A helical minibinder for an iron-molybdenum cofactor biosynthesis domain

A surface that mixes aromatic and aliphatic side chains with charged ones poses a double problem: a binder must cover the nonpolar groups without stranding the charges. Such a site was the subject here, on the dinitrogenase iron-molybdenum cofactor biosynthesis domain-containing protein of Desulfurococcus mucosus. No binding was measured, and every structure and outcome described is a prediction.

Target sequence: MKYVLITVRDDEVSSFEAAEKLLVYDVEEGRPVKSLGRPVTPDLLEDVVEEYDAWVLFTRGITRENREPVEEAGIKIVETRAGSVVDVVKEFFTW

Starting binder: QQQQRRRRRRALRALLSFMLDMMQLFEEELEKEAAKGGGKKESALVKALLSAFKIALNMLFRYLAREERRQQ

A model of the two together, with the target as the first chain:
Amino acid sequence: MKYVLITVRDDEVSSFEAAEKLLVYDVEEGRPVKSLGRPVTPDLLEDVVEEYDAWVLFTRGITRENREPVEEAGIKIVETRAGSVVDVVKEFFTW
Amino acid sequence: QQQQRRRRRRALRALLSFMLDMMQLFEEELEKEAAKGGGKKESALVKALLSAFKIALNMLFRYLAREERRQQ
């Protein structure tokens, strides 16, 4: 898996419902490669999963209503209390 | 052959999903111990296990990324 997904608002990790954009993050190079500035929806995630083969989503939280469609798309949801994308990266990808 | 590759890929993804869950559980345990003012021995063991687990998780991430490039 080369890419992971992070829901972001105001350059911070957000809940799925509050997200203003979706970051596609390259775990090999340690940097974001795409920012989708649309409202983040389960359908948008399906498109991104297919294009980038990215199936792990980092988010601050998600409602039950949105969790079920996202998980049915084959996406692993990782809820994090990290405030920034850098903190998520440090916690999960670099040590 | 193709069916075996799909099963292996699913198994590796399931392993990664499990390791992500376990990492979050270890971090929650470490936070609980810190909040209680837990003994250094218990905190040191949890920290050592978390560090070893993070190394293994990073290796699995990189392995999967390399495998996806080779299959492309």

The 72-residue binder met the target with two helices, the first carrying positions 9 to 31 of the interface and the second the later ones. Each step was made on, and compared with, the running best, initially the starting design. Substituted residues always belong to the binder, and the partners they touch to the target.

1. Serine was put in place of Arg13, which formed a salt bridge with target Asp53 and lay against Trp55, and alanine in place of Glu27, which touched the like-charged Glu91. Predicted binding was weaker, and the pair was dropped. No reliable pose emerged, leaving the cause open.

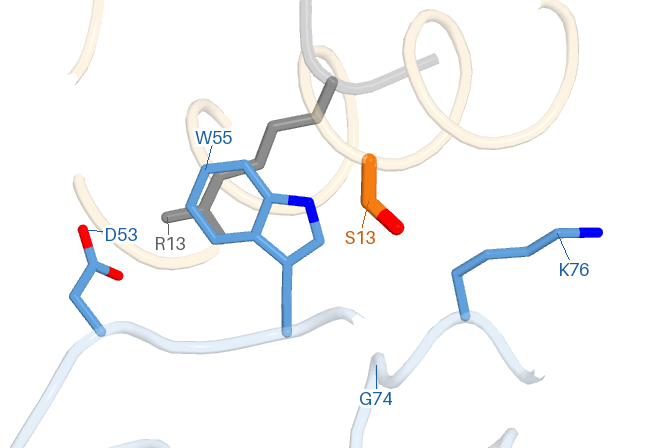
Serine in place of Arg13 near target Asp53, Trp55 and Lys76, with the old side chain gray, the new one orange and target residues blue. Dashes in these pictures mark polar contacts in a single prediction; the text counts only contacts that most of the models share.

2. This step combined aspartate in place of Arg13, asparagine in place of Ser17, serine in place of Leu64 and alanine in place of Arg66. The first three had touched target Asp53 and Trp55, Lys76, and Met1 respectively; Arg66 had no steady partner. Predicted affinity was essentially unchanged, and the running best stood. The pose was uncertain, so contacts could not explain this tolerance.

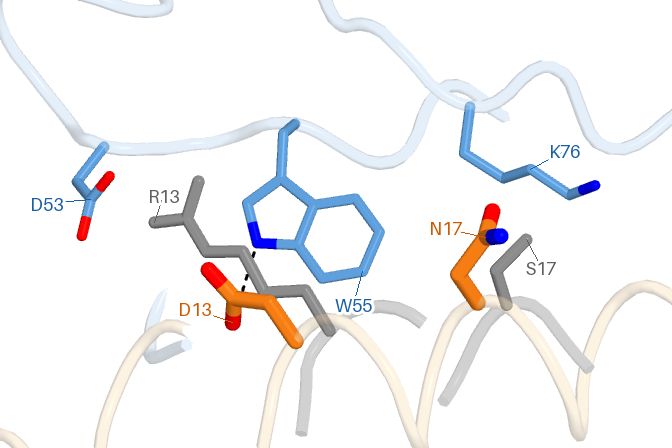
Aspartate in place of Arg13 and asparagine in place of Ser17, with target Asp53, Trp55 and Lys76.

3. Phenylalanine was introduced in place of Leu20, which contacted target Val56, Val78 and Phe92, with tryptophan in place of Phe61, which contacted Met1 and Phe93. The result was a large predicted gain and a new running best. Phe20 additionally reached Phe58. Trp61 added Val4, Val27, Val56 and Trp95 and hydrogen-bonded to the Met1 backbone, while binder Lys54 engaged target Lys90, Phe92 and Thr94. The larger rings probably filled the nonpolar surface more completely, though their shares could not be separated.

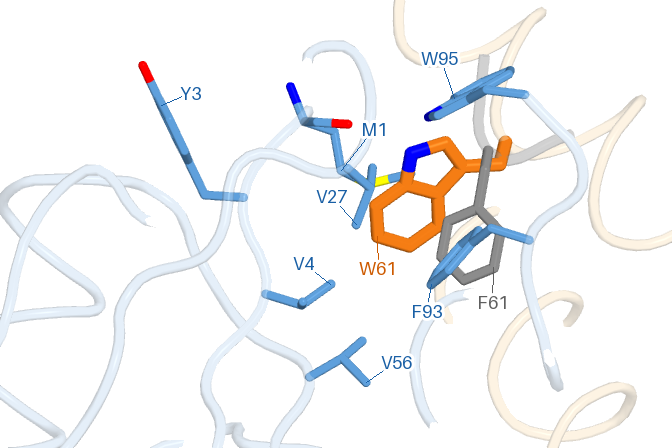
Tryptophan in place of Phe61, with target Met1, Val4, Val27, Val56, Phe93 and Trp95.

4. Arginine in place of Lys54, which bonded to the target's Lys90 backbone, accompanied phenylalanine in place of the extensively packed Trp61. The variant underperformed in silico and was discarded. Arg54 bonded to the Glu91 backbone instead and lost Phe92. Phe61 gave up Val56 and Trp95 and, lacking an indole NH, the hydrogen bond to Met1. Either set of losses could have been responsible.

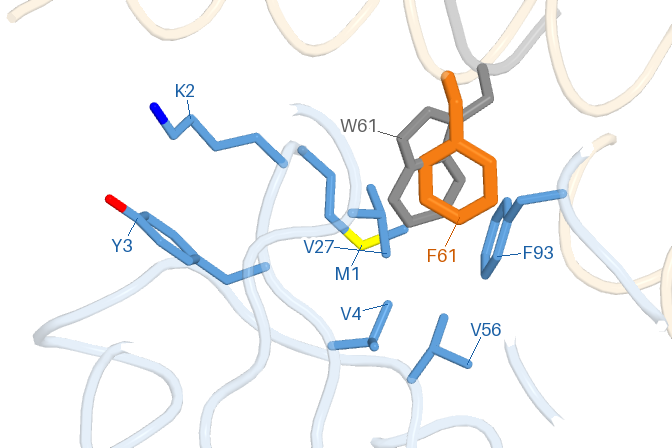
Phenylalanine in place of Trp61, with target Met1, Val4, Val27, Val56 and Phe93.

5. On the second helix, methionine went in place of Leu57, which touched target Phe93, and glycine in place of Asn58, which now bonded to the Phe92 and Thr94 backbones. Predicted affinity was lower, so neither was kept. Met57 lay against Trp95, which Gly58 only grazed, and binder Lys54 lost contacts. Glycine has no side-chain amide and tends to weaken helices, which may have contributed.

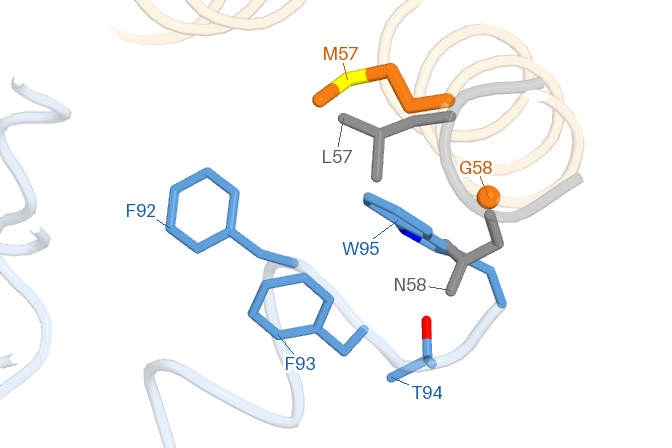
Glycine in place of Asn58 and methionine in place of Leu57, with target Phe92, Phe93, Thr94 and Trp95.

6. Asparagine in place of Asp21, the salt-bridge partner of target Lys76, was paired with isoleucine in place of Glu68, which bonded to the Met1 backbone near Asp53. The pair was computed to be strongly unfavorable and was rejected. No dependable pose was obtained, but removing two polar anchors at once was a plausible cause.

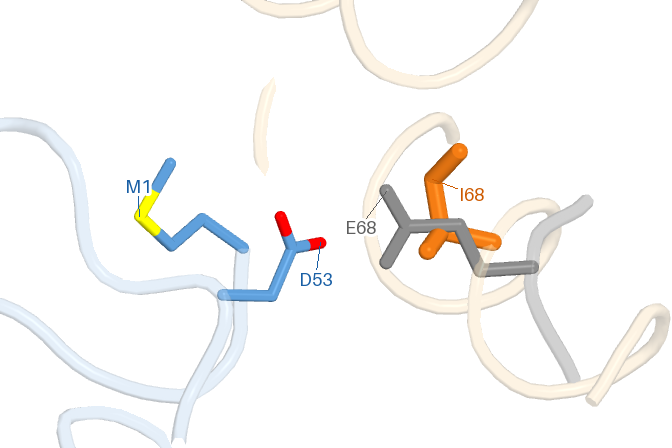
Isoleucine in place of Glu68, with target Met1 and Asp53.

7. Histidine was tried in place of Ser17, which hydrogen-bonded to target Lys76, and alanine in place of Glu31, which paired with Arg81. A large predicted loss followed, leaving the running best unchanged. The binder could not be placed with confidence; crowding at Lys76 and the missing salt bridge were both possible explanations.

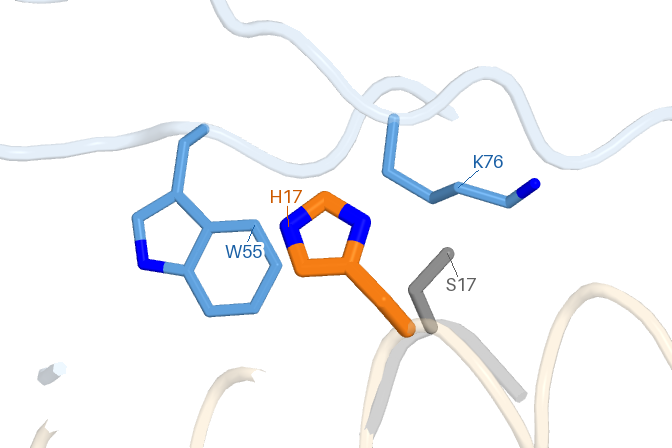
Histidine in place of Ser17, with target Trp55 and Lys76.

8. The substitutions were phenylalanine in place of Arg13, tryptophan in place of Ser17, serine in place of Glu31 and isoleucine in place of Trp61. The old residues had engaged target Asp53 and Trp55, Lys76, Arg81, and the nonpolar patch around Phe93, respectively. Predicted binding was much weaker, and all were abandoned. With so many contacts altered and no reliable pose, no single cause could be assigned.

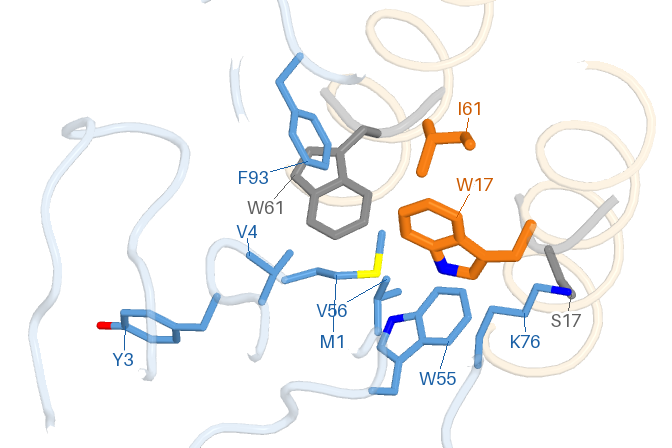
Tryptophan in place of Ser17 and isoleucine in place of Trp61, overlaid on the earlier pose, with target Met1, Val4, Trp55, Val56, Lys76 and Phe93.

9. Glycine was put in place of Glu27, which sat near target Glu91, and arginine in place of Ala65, which only brushed Met1 and Glu28. This variant outperformed the running best in silico and succeeded it. Gly27 made no steady contact, while Arg65 formed a salt bridge with Glu28 and lay against Lys2 despite their like charges. The new ion pair, relief of repulsion at Glu91, or both probably accounted for the gain.

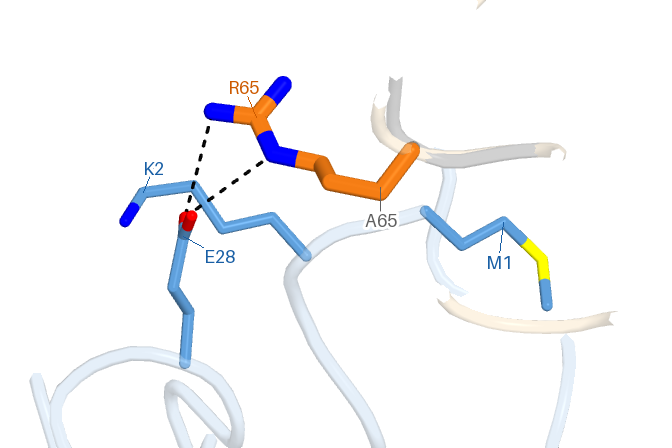
Arginine in place of Ala65, with target Met1, Lys2 and Glu28.

10. Tyrosine in place of Leu16, which rested on target Trp55, came with aspartate in place of Glu68, the partner of the Met1 backbone. Predicted affinity was far lower, and the pair was dropped. The pose was unresolved. Aspartate keeps the charge but may have been too short to reach Met1, or tyrosine too bulky beside Trp55.

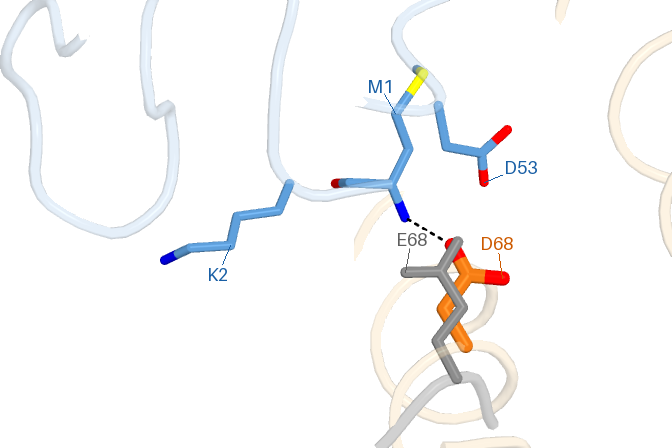
Aspartate in place of Glu68, with target Met1, Lys2 and Asp53.

11. Lysine was introduced in place of Arg13, still engaged with target Asp53 and Trp55, and alanine in place of Glu68, still bonded to Met1. The variant underperformed badly in silico and was not retained. It gave no trustworthy pose, but every variant lacking Glu68 had suffered heavily, suggesting that this side chain mattered.

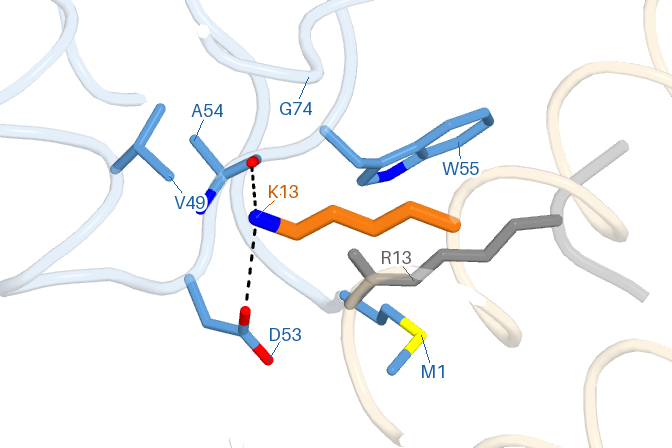
Lysine in place of Arg13, with target Met1, Asp53 and Trp55.

12. Tyrosine went in place of Met23, which touched target Phe92, and histidine in place of Gln24, which touched Val78. Predicted binding was about the same, and the running best stayed. Tyr23 kept Phe92 and hydrogen-bonded to Glu91, but His24 made only glancing contact with Glu79, and binder Lys54 lost several partners. Gains and losses may have cancelled.

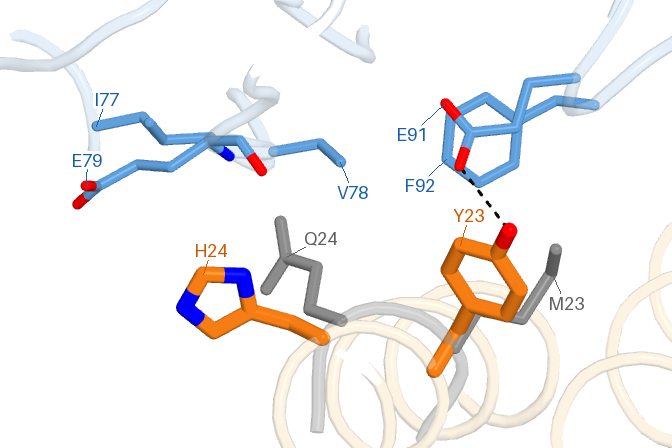
Tyrosine in place of Met23 and histidine in place of Gln24, with target Val78, Glu79, Glu91 and Phe92.

13. This step placed methionine in place of Arg9, lysine in place of Leu16, isoleucine in place of Phe20 and alanine in place of Leu57. These had contacted target Asp53, Trp55, the patch around Phe58, and Phe93, respectively. The set brought a large predicted loss and was discarded. Met9 and Ala57 had no steady partners, Ile20 touched Lys76 but no longer Phe58, and Lys16 lay against Met1 and Trp55. A lost salt bridge and thinner nonpolar packing were the likely costs.

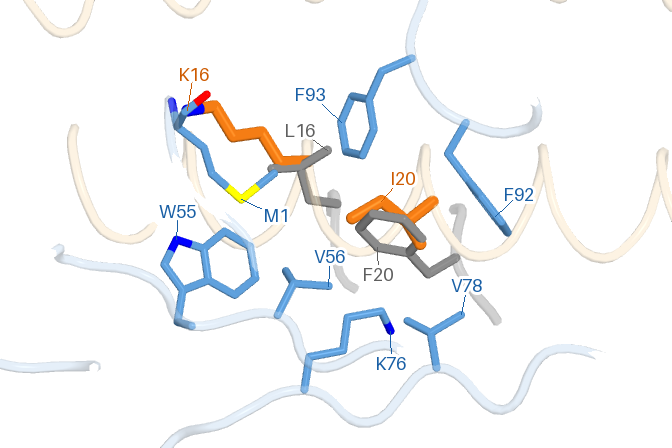
Isoleucine in place of Phe20 and lysine in place of Leu16, with target Met1, Trp55, Val56, Val78 and Phe92.

14. Lysine in place of Arg13, the partner of target Asp53 and Trp55, was combined with glycine in place of Ala14, which had no steady contact. The pair was computed to be favorable and was carried forward. Lys13 kept Trp55 without the salt bridge, Gly14 remained out of contact, and binder Leu16 and Leu64 gained packing against target Met1 as Glu68 lost it. These shifts did not clearly explain the gain. They did show that Lys13 could be accommodated, pointing further to Ala68 as the liability in step 11.

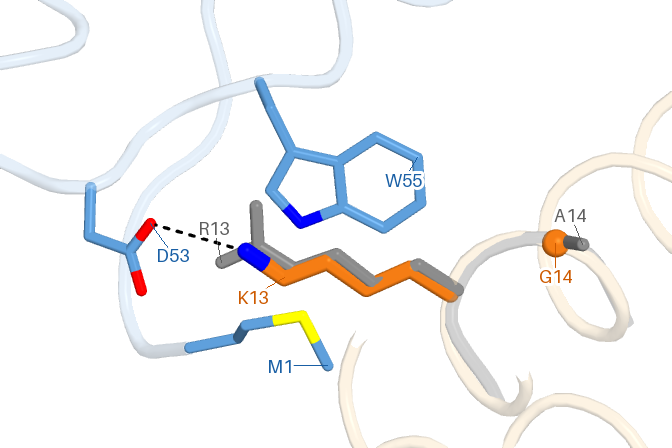
Lysine in place of Arg13 and glycine in place of Ala14, with target Met1, Asp53 and Trp55.

15. Arginine was tried in place of Met23, which lay on target Phe92, and phenylalanine in place of Leu64, which lay on Met1. Predicted binding was far weaker, and neither was kept. Arg23 bonded to the Glu91 backbone and Phe64 reached Trp55, but binder Leu16, Leu57 and Trp61 lost Met1, Phe93 and Val4, respectively. Added bulk or a charge beside Phe92 may have disturbed the surrounding packing.

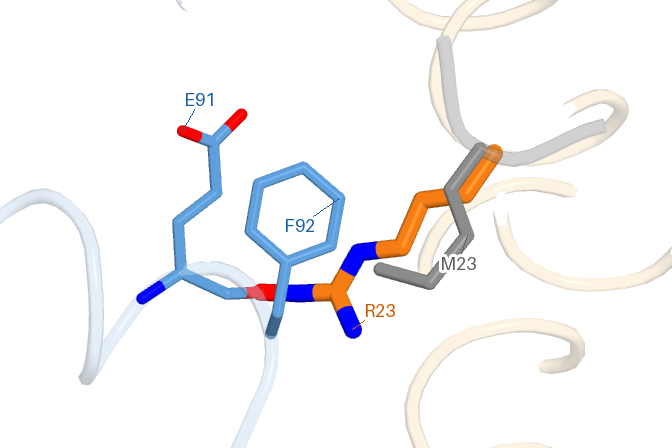
Arginine in place of Met23, with target Glu91 and Phe92.

16. Valine in place of Gln24 and arginine in place of Gly27 were joined by alanine in place of both Met59 and Leu64. Gln24 had touched target Val78 and the Glu79 backbone, Leu64 had touched Met1, and the others had no steady partners. Predicted affinity was higher, making this the running best. Val24 met Phe92, Ala64 retained Met1, and Ala59 stayed out of contact. Arg27 took over the bond to Glu79 and formed a salt bridge with Glu91, despite nearby Arg81. This charge pairing plausibly helped, although it was not tested alone.

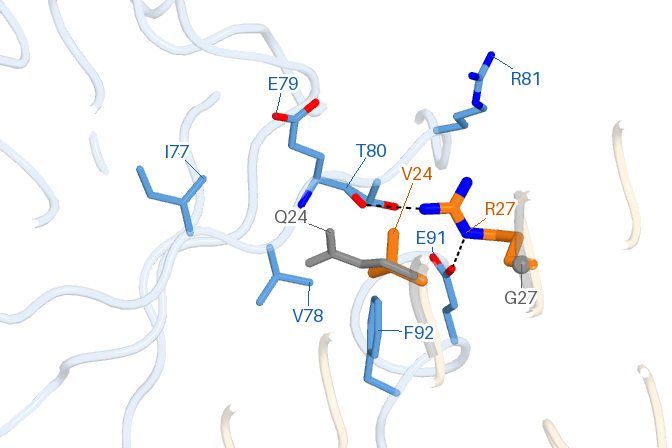
Valine in place of Gln24 and arginine in place of Gly27, with target Val78, Glu79, Arg81, Glu91 and Phe92.

17. The substitutions were isoleucine in place of Lys13, tyrosine in place of Ser17, valine in place of Phe20 and histidine in place of Arg27. The old residues had engaged target Trp55, Lys76, the patch around Phe58, and Glu79 and Glu91, respectively. The set was computed to be highly unfavorable and was rejected. No reliable pose was found, though the result echoed earlier losses involving a ring at position 17 or a smaller residue at 20.

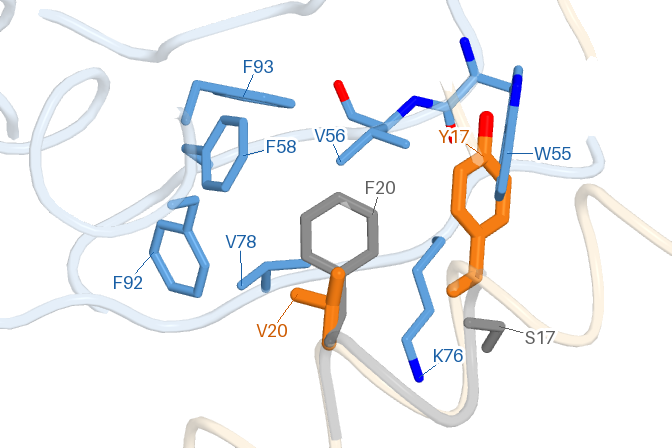
Valine in place of Phe20 and tyrosine in place of Ser17, overlaid on the earlier pose, with target Trp55, Val56, Phe58, Lys76, Val78 and Phe92.

The best design overall was that of step 16, which incorporated steps 3, 9 and 14. Its interface was modelled with confidence, and its predicted binding was far stronger than the starting design's.

Final binder: QQQQRRRRRRALKGLLSFMFDMMVLFREELEKEAAKGGGKKESALVKALLSAFKIALNALWRYARREERRQQ

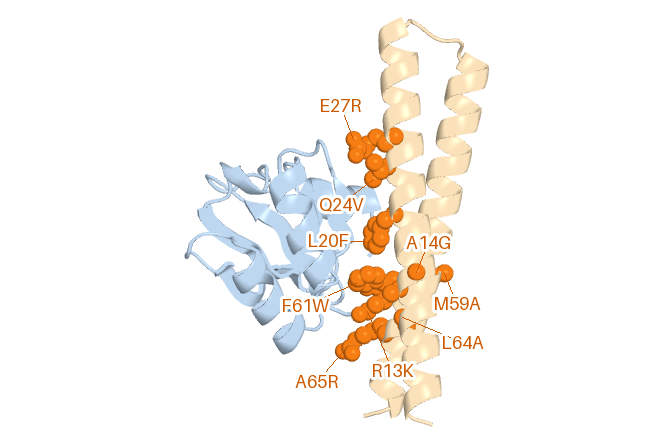
The final complex, with the target pale blue, the binder pale orange and side chains that differ from the start as orange spheres.

The predictions favored a large aromatic residue on each helix: Phe20 over target Val56, Phe58, Val78, Phe92 and Phe93, and Trp61 over Met1, Val4, Val56 and Phe93, with a hydrogen bond to the Met1 backbone. Nonpolar binder residues flanked them, with Leu16 on Trp55, Ala64 on Met1, and Met23, Val24 and Leu57 on Phe92.

Around this core, the favored design matched the target's charges: binder Arg9 to Asp53, Asp21 to Lys76, Arg27 to Glu91, Glu31 to Arg81, and Arg65 and Arg69 to Glu28. Binder Lys54, Asn58, Arg62 and Glu68 bonded to the target's backbone near its two ends. The salt bridge from position 13 appeared dispensable.

Because substitutions always came in groups, the cautions remained inferences. The predictions argued against smaller residues at binder positions 20 and 61, rings at 17, replacement of Leu16 or Glu68, and loss of the acids at 21 and 31. Glycine at 58, and arginine at 23 together with phenylalanine at 64, were likewise disfavored.